Target, a helix-turn-helix conjugative transposon-like domain-containing protein from Paenibacillus (possibly a single domain of it): MEKEDVKLSIDEIEFMNLVQRSRKGDQAAFMAILDMFEEEMEQMAKYIRMPKEDVMQSLRLGLLELIINHTTDNNPKNE

Starting minibinder, 70 residues: NNSSSSYLSALVHAIYAEAYKALRDRLIEEQKARGGDVSGADFQKADREMLKLIRRNEKEAQEKEAAAQQ

Backbone model:
């Protein structure tokens, strides 16, 4: 039973396209990334008793930091 | 080329692992700020599931990156 495999198998290329567009400032691409993580976070939030809005806000801030900080560590071309 | 596909998959898993780490840190902070018990069974179960997701994605990223370099 591997629900995560379905999502990754189908949309890995699309996910990277969304990441690249988000780094260029495309807010719609960023919101699409947030939607991909929303389902996982709702499952986790049920255990924590946190309001969904707080979960989404925390994920949004975390993902924004990730995208800004160059998740492709040490790009040898770019300094 | 299969190397390019493995590299893309490694990157996706690495980003997922980092996203879950950032989220885990924020969930811990939110639980404490609301007076929630980070040592309680419900929170610990959720934390353990997040750690499993983090470690699984880190392992997948490492394996895919190694495959892309061979």

The site is largely helical and hydrophobic. Binder helix 1 runs from target F15 and M16, past F37, M41 and L59, toward M50, with polar contacts to target E12, E65 and D54. Binder helix 2 covers target M44, Y47 and I48. All structures and binding effects described here, however plausible, are computed rather than measured. Each variant is compared with the parent sequence, meaning the best design so far.

The first mutation, R34M, replaces an arginine that rests on target P51 and forms a salt bridge with D54. With R34M, the modelled complex seems about as tightly bound. The methionine lies against target M50, which may offset the lost ion pair. The mutation is not kept.

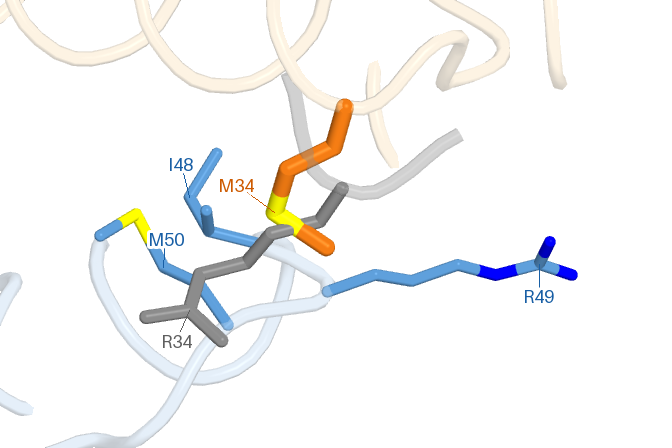
R34M beside target I48, R49 and M50, with the old side chain overlaid in gray, the new one in orange and target residues in blue. Throughout, dashed lines are the polar contacts of just the one model drawn; only those that persist from model to model count as bonds in the text.

H13Y+I15E alters a histidine that grazes target E12 and an isoleucine lying on target F15 and M16. The predicted effect on binding is neutral, and the parent sequence stands. Binder Y13 hydrogen-bonds to target E12, and binder E15 pairs with target R23 and H70. These polar gains may be cancelled by reduced packing at binder L8 and V12.

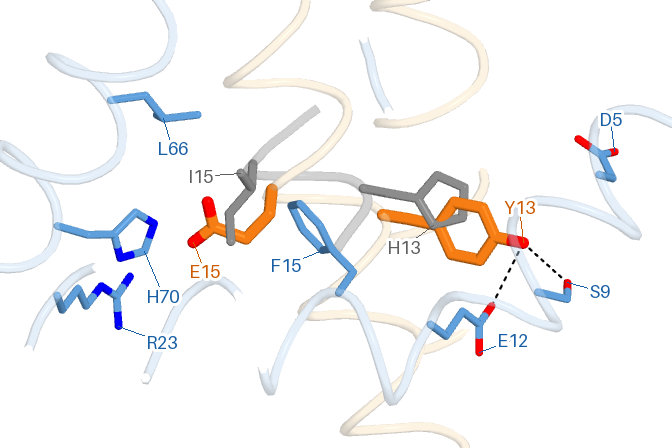
H13Y+I15E with target E12, F15, R23 and H70.

R26K+L27K+R34K+A46L changes the arginines paired with target E65 and D54, a leucine on target I48, and an alanine on target Y47 and I48. Predicted affinity is compromised. The variant cannot be placed reliably on the target, and no single mutation can be blamed.

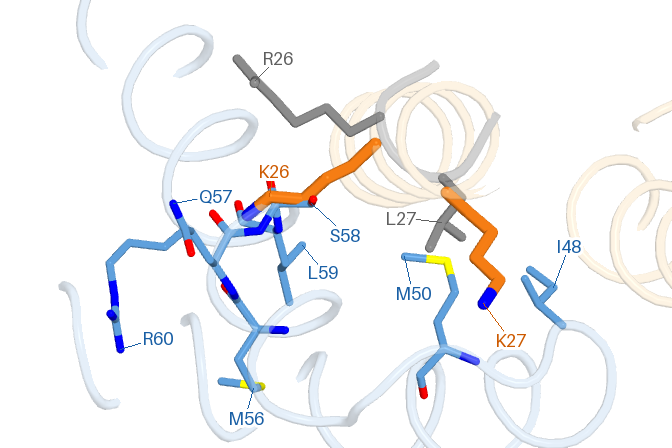
R26K and L27K overlaid on the parent pose, near target I48, M50 and S58.

In I15V+R26E+D42A+A46V, the original residues respectively contact target F15 and M16, pair with E65, brush Y47, and sit on Y47 and I48. Computed binding is worse than that of the parent sequence, with no dependable pose. A glutamate facing target E65 could be repelled, although this variant does not isolate that effect.

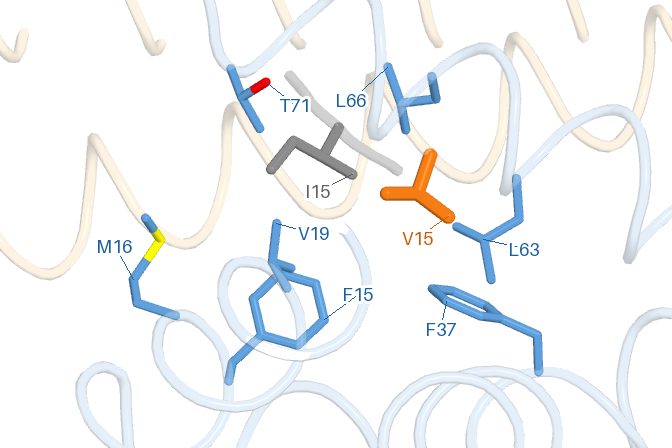
I15V among target F15, M16, V19 and L66.

L27E puts a charge in place of the leucine touching target I48. According to the structural model, it decreases binding. The docking is uncertain, but burying a carboxylate among hydrophobic side chains is probably costly.

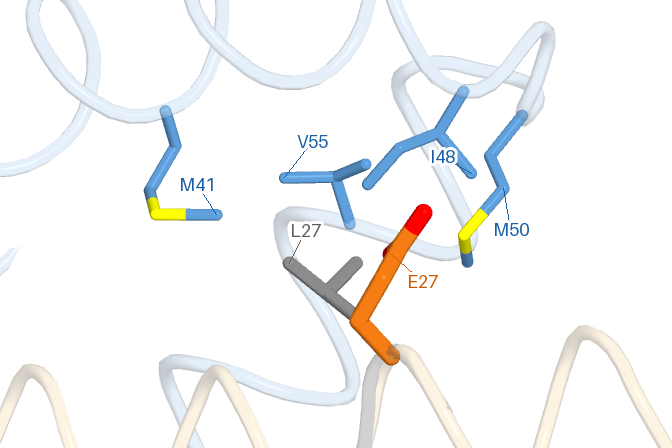
L27E overlaid on the parent pose, with target M41, I48, M50 and V55.

L8E+V12L+I15T+R56K changes three residues gathered around target M16, plus an arginine with no stable contact. The binder is expected to bind less tightly. No clear pose emerges; added polarity at binder positions 8 and 15, or extra bulk at 12, may suit this nonpolar patch poorly.

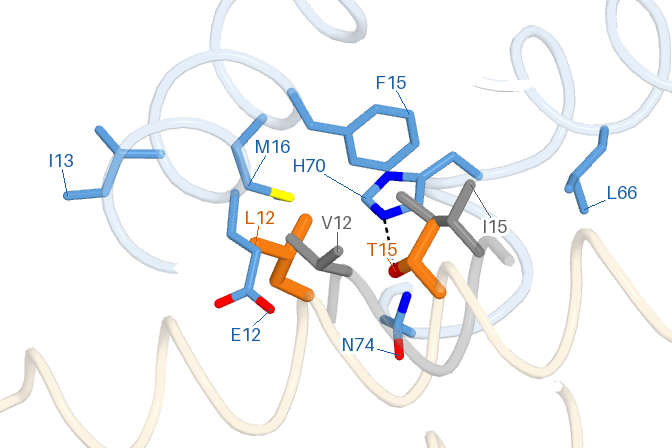
V12L and I15T near target E12, I13, F15 and M16.

Y20R replaces the tyrosine lying against target F37 and E40. With Y20R, the modelled complex seems more loosely bound, and its geometry is unresolved. Arginine could in principle pair with target E40, but that apparently does not make up for losing the ring.

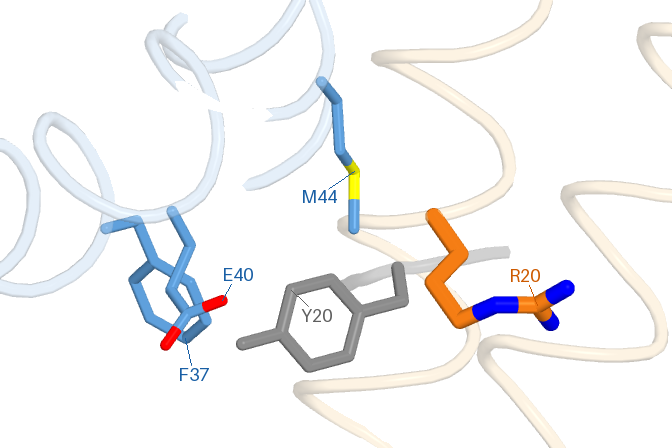
Y20R overlaid on the parent pose, beside target F37, E40 and M44.

I15S+Y16E+Y20M replaces residues that together cover target F15, M16, F37 and E40. The computed verdict on binding is unfavorable. The binder finds no well-defined position, possibly because the target's two phenylalanines lose much of their hydrophobic cover.

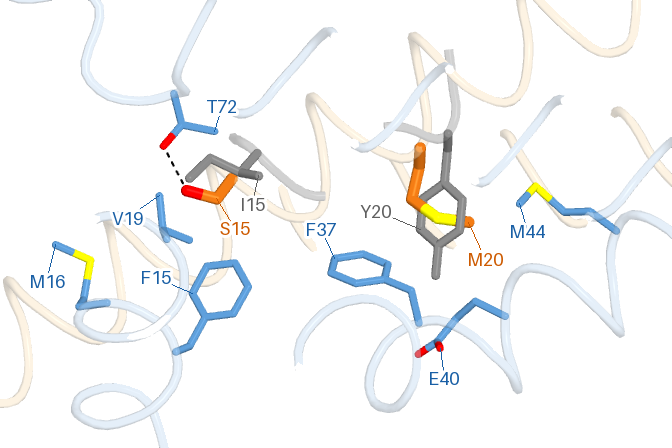
I15S and Y20M with target F15, M16, F37 and E40.

Y16F+Y20L exchanges the tyrosines on target F15, F37 and E40 for nonpolar residues. Affinity is predicted to be compromised, and the pose is unreliable. Together with Y20R, this suggests that binder position 20 prefers tyrosine, though Y16F may contribute.

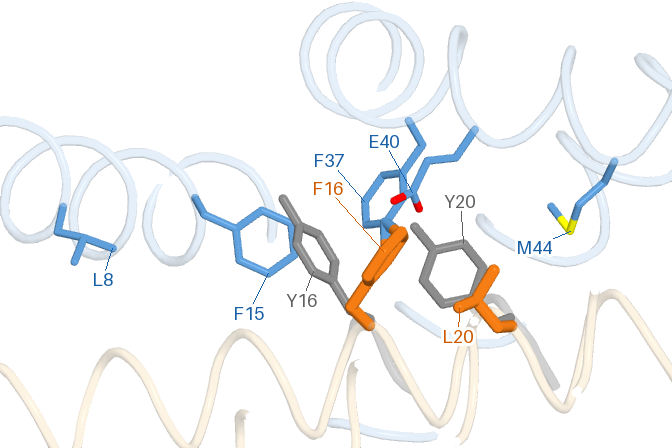
Y16F+Y20L near target F15, F37, E40 and M44.

L27G removes the side chain that meets target I48. Modelled binding is worse than that of the parent sequence, again without a trustworthy pose. Like glutamate, glycine presumably forfeits hydrophobic packing, and it may also loosen the helix.

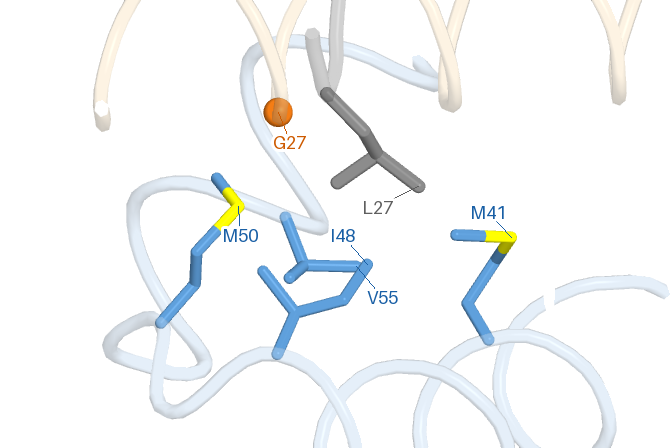
L27G overlaid on the parent pose, with target M41, I48, M50 and V55.

V12L+Q31W enlarges a valine set against target E12, F15 and M16, and a glutamine that just reaches target I48 and M50. According to the structural model, the pair decreases binding. Contacts cannot be assigned with confidence, and crowding at either position is possible.

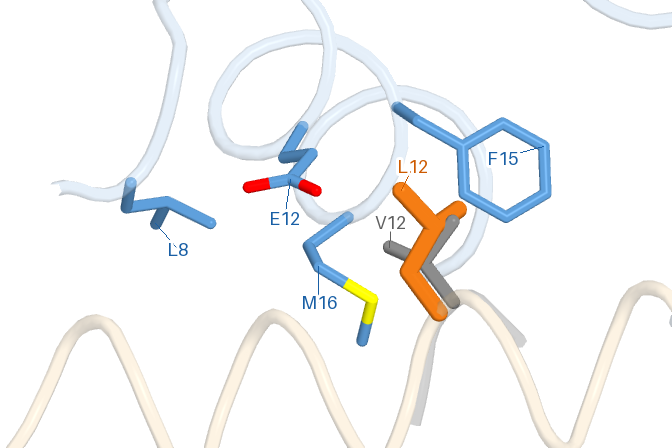
V12L beside target L8, E12, F15 and M16.

L11A+Y16K+L23M changes a leucine on target M16, a tyrosine on target F15 and F37, and a leucine on target M41 and L59. The binder is expected to bind more tightly, and this variant becomes the parent sequence. Binder A11 gives up its contact and K16 keeps the tyrosine's partners, while M23 adds target F37 and L63. Binder Y20 also gains target M44. The longer, flexible methionine plausibly fills the hydrophobic center better, although it is not tested alone.

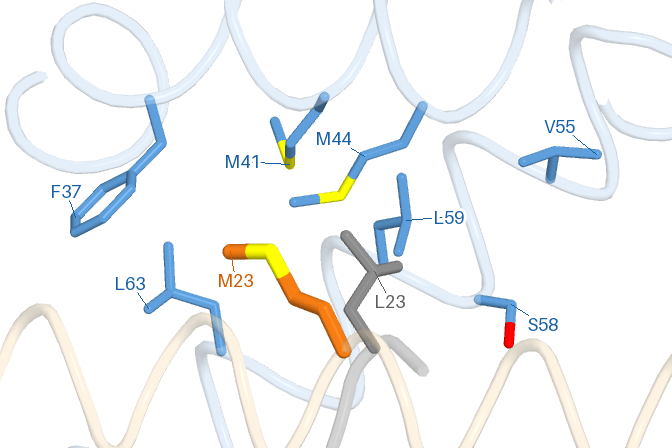
L23M among target F37, M41, L59 and L63.

K16R+A19G+A22T alters a lysine on target F15 and F37 and alanines on target F37 and G62. The predicted complex seems more loosely bound. Binder R16 gains a salt bridge to target E40 but leaves F15, binder G19 loses target F37, and binder T22 stays on target G62. Binder M23 also slips from target L63. Lost packing and a helix-weakening glycine may outweigh the new ion pair.

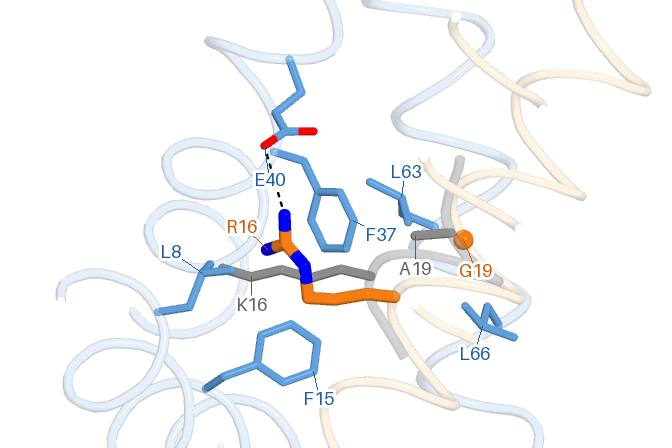
K16R and A19G with target F15, F37, E40 and L63.

G36L replaces a loop glycine that has no persistent target contact. Its predicted effect on binding is favorable, and it is carried forward. The leucine makes no steady contact in this model either, and binder K16 loses target F37, so the contacts do not explain the gain.

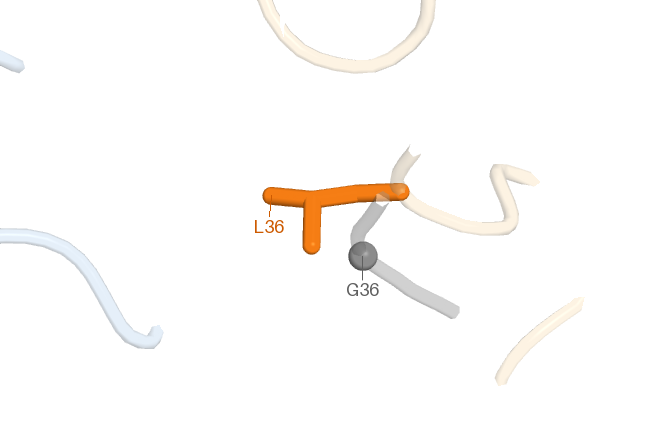
G36L in the binder loop, with no target residue close enough to draw.

Q31H+E65L changes the glutamine skimming target I48 and M50, and a binder glutamate with no stable partner. Predicted affinity is improved, and both mutations join the parent sequence. Binder H31 settles against target I48, while L65 stays unengaged. The compact ring may extend the packing, but the two effects are not separated.

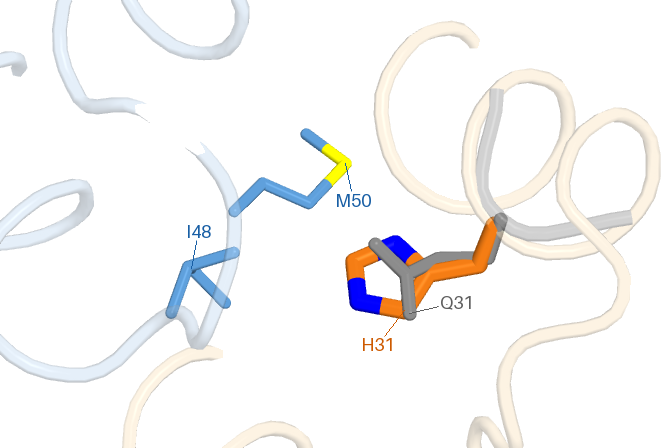
Q31H beside target I48 and M50.

M23L+H31Q+L36G restores three starting residues. In the parent sequence, binder M23 contacts target F37, M41, L59 and L63, binder H31 meets target I48, and binder L36 now reaches target M50. Computed binding is far worse than that of the parent sequence. Binder L23 keeps only target M41 and L59, and the other two positions disengage, suggesting that these nonpolar contacts matter collectively.

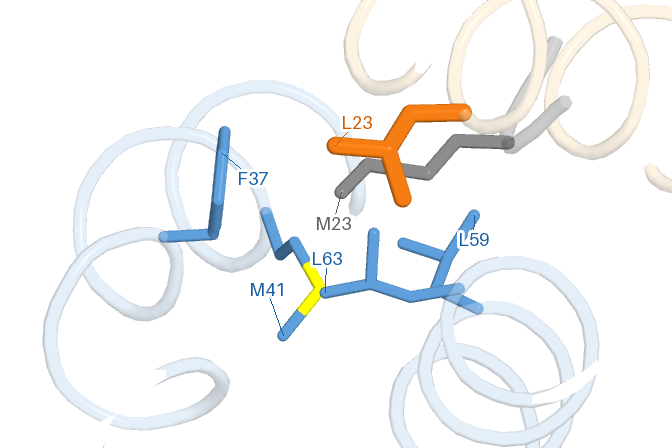
M23L among target F37, M41, L59 and L63.

S6L+Y7R+A22K+E60L changes the alanine on target G62 and three residues without lasting contacts. According to the structural model, it increases binding, and all four mutations are kept. Of the four, only binder K22 touches the target, spanning G62 and L66, while binder E18 releases target L66 and binder R26 releases target G62. The lysine's aliphatic stem may supply useful packing, though the other mutations could act indirectly.

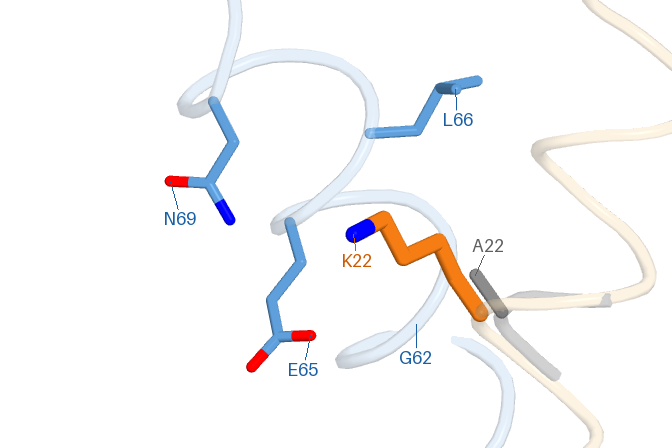
A22K near target G62, E65, L66 and N69.

R26L replaces the arginine that lies along target S58 and L61 and forms a salt bridge with target E65. The binder is expected to bind much less tightly. The leucine reaches only target G62, and binder M23 loses target M44. Arginine's reach and charge probably both matter here, and new contacts from binder E18 to target L66 and H70 do not compensate.

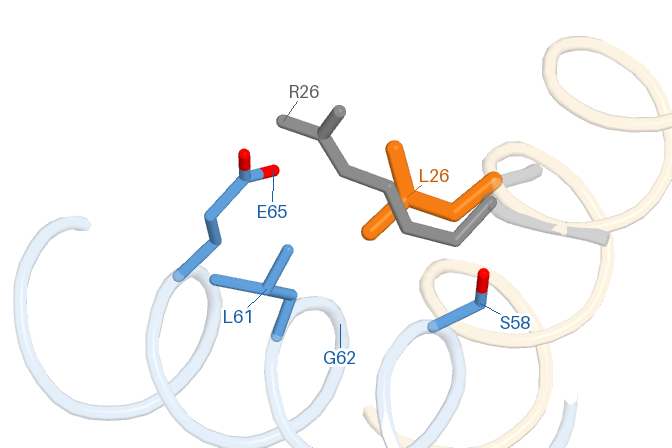
R26L with target S58, L61, G62 and E65.

D42I+A46L alters an aspartate now paired with target R49 and the alanine on target Y47 and I48. The modelled complex seems more loosely bound. Binder I42 rests on target Y47 and binder L46 adds target M44, but the salt bridge disappears and binder K16 leaves target F15. The added bulk may shift the binder without repaying the lost ion pair.

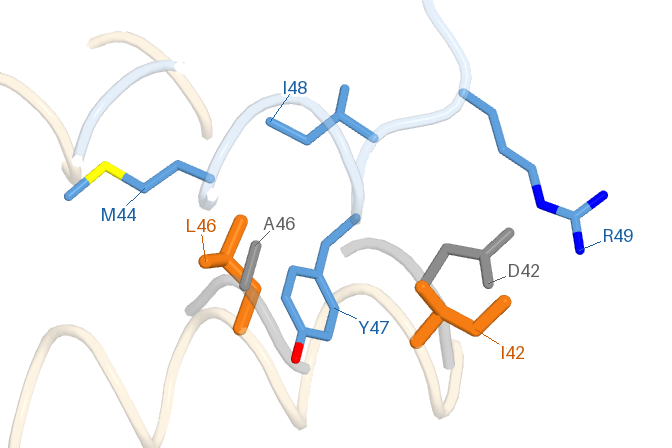
D42I+A46L beside target M44, Y47, I48 and R49.

The best design overall carries S6L+Y7R+L11A+Y16K+A22K+L23M+Q31H+G36L+E60L+E65L. It is predicted to bind far better than the starting design, with a confidently modelled interface.

Final sequence: NNSSSLRLSAAVHAIKAEAYKKMRDRLIEEHKARGLDVSGADFQKADREMLKLIRRNEKLAQEKLAAAQQ

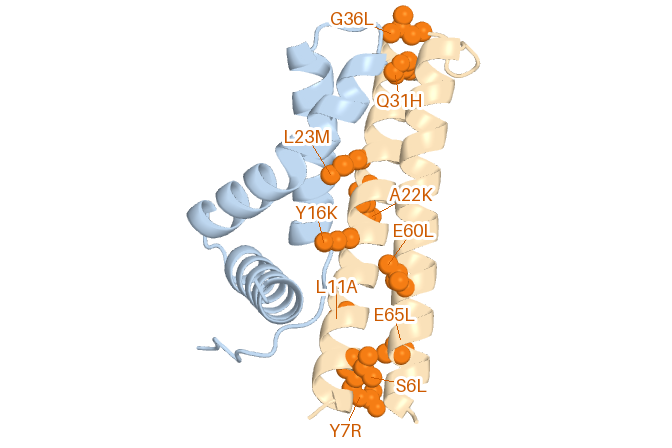
The final complex, with the target in pale blue, the binder in pale orange and side chains that differ from the start as orange spheres.

For this target, the predictions favor a continuous nonpolar face on binder helix 1. Binder L8, V12 and I15 cover the patch around target M16, a small A19 and an aromatic Y20 meet target F37, and position 27 prefers a hydrophobic leucine. Mutations retained as parts of groups support a flexible methionine at binder 23 among target F37, M41, M44, L59 and L63, a lysine at 22 reaching target L66, and a histidine at 31 on target I48. Leucine is favored over glycine at binder loop position 36.

At the rim, the predictions strongly favor binder R26 opposite target E65, whereas the salt bridge from binder R34 can be traded for packing. On helix 2, they more tentatively favor an acidic residue at binder 42 facing target R49 and a small one at 46. Changes to avoid are glutamate or glycine at binder 27, loss of the tyrosine at 20 and loss of the arginine at 26. Extra bulk at 12 or 46 and glycine at 19 also look unfavorable, though only combined mutations test them. New salt bridges that come at the expense of existing packing bring no predicted gain.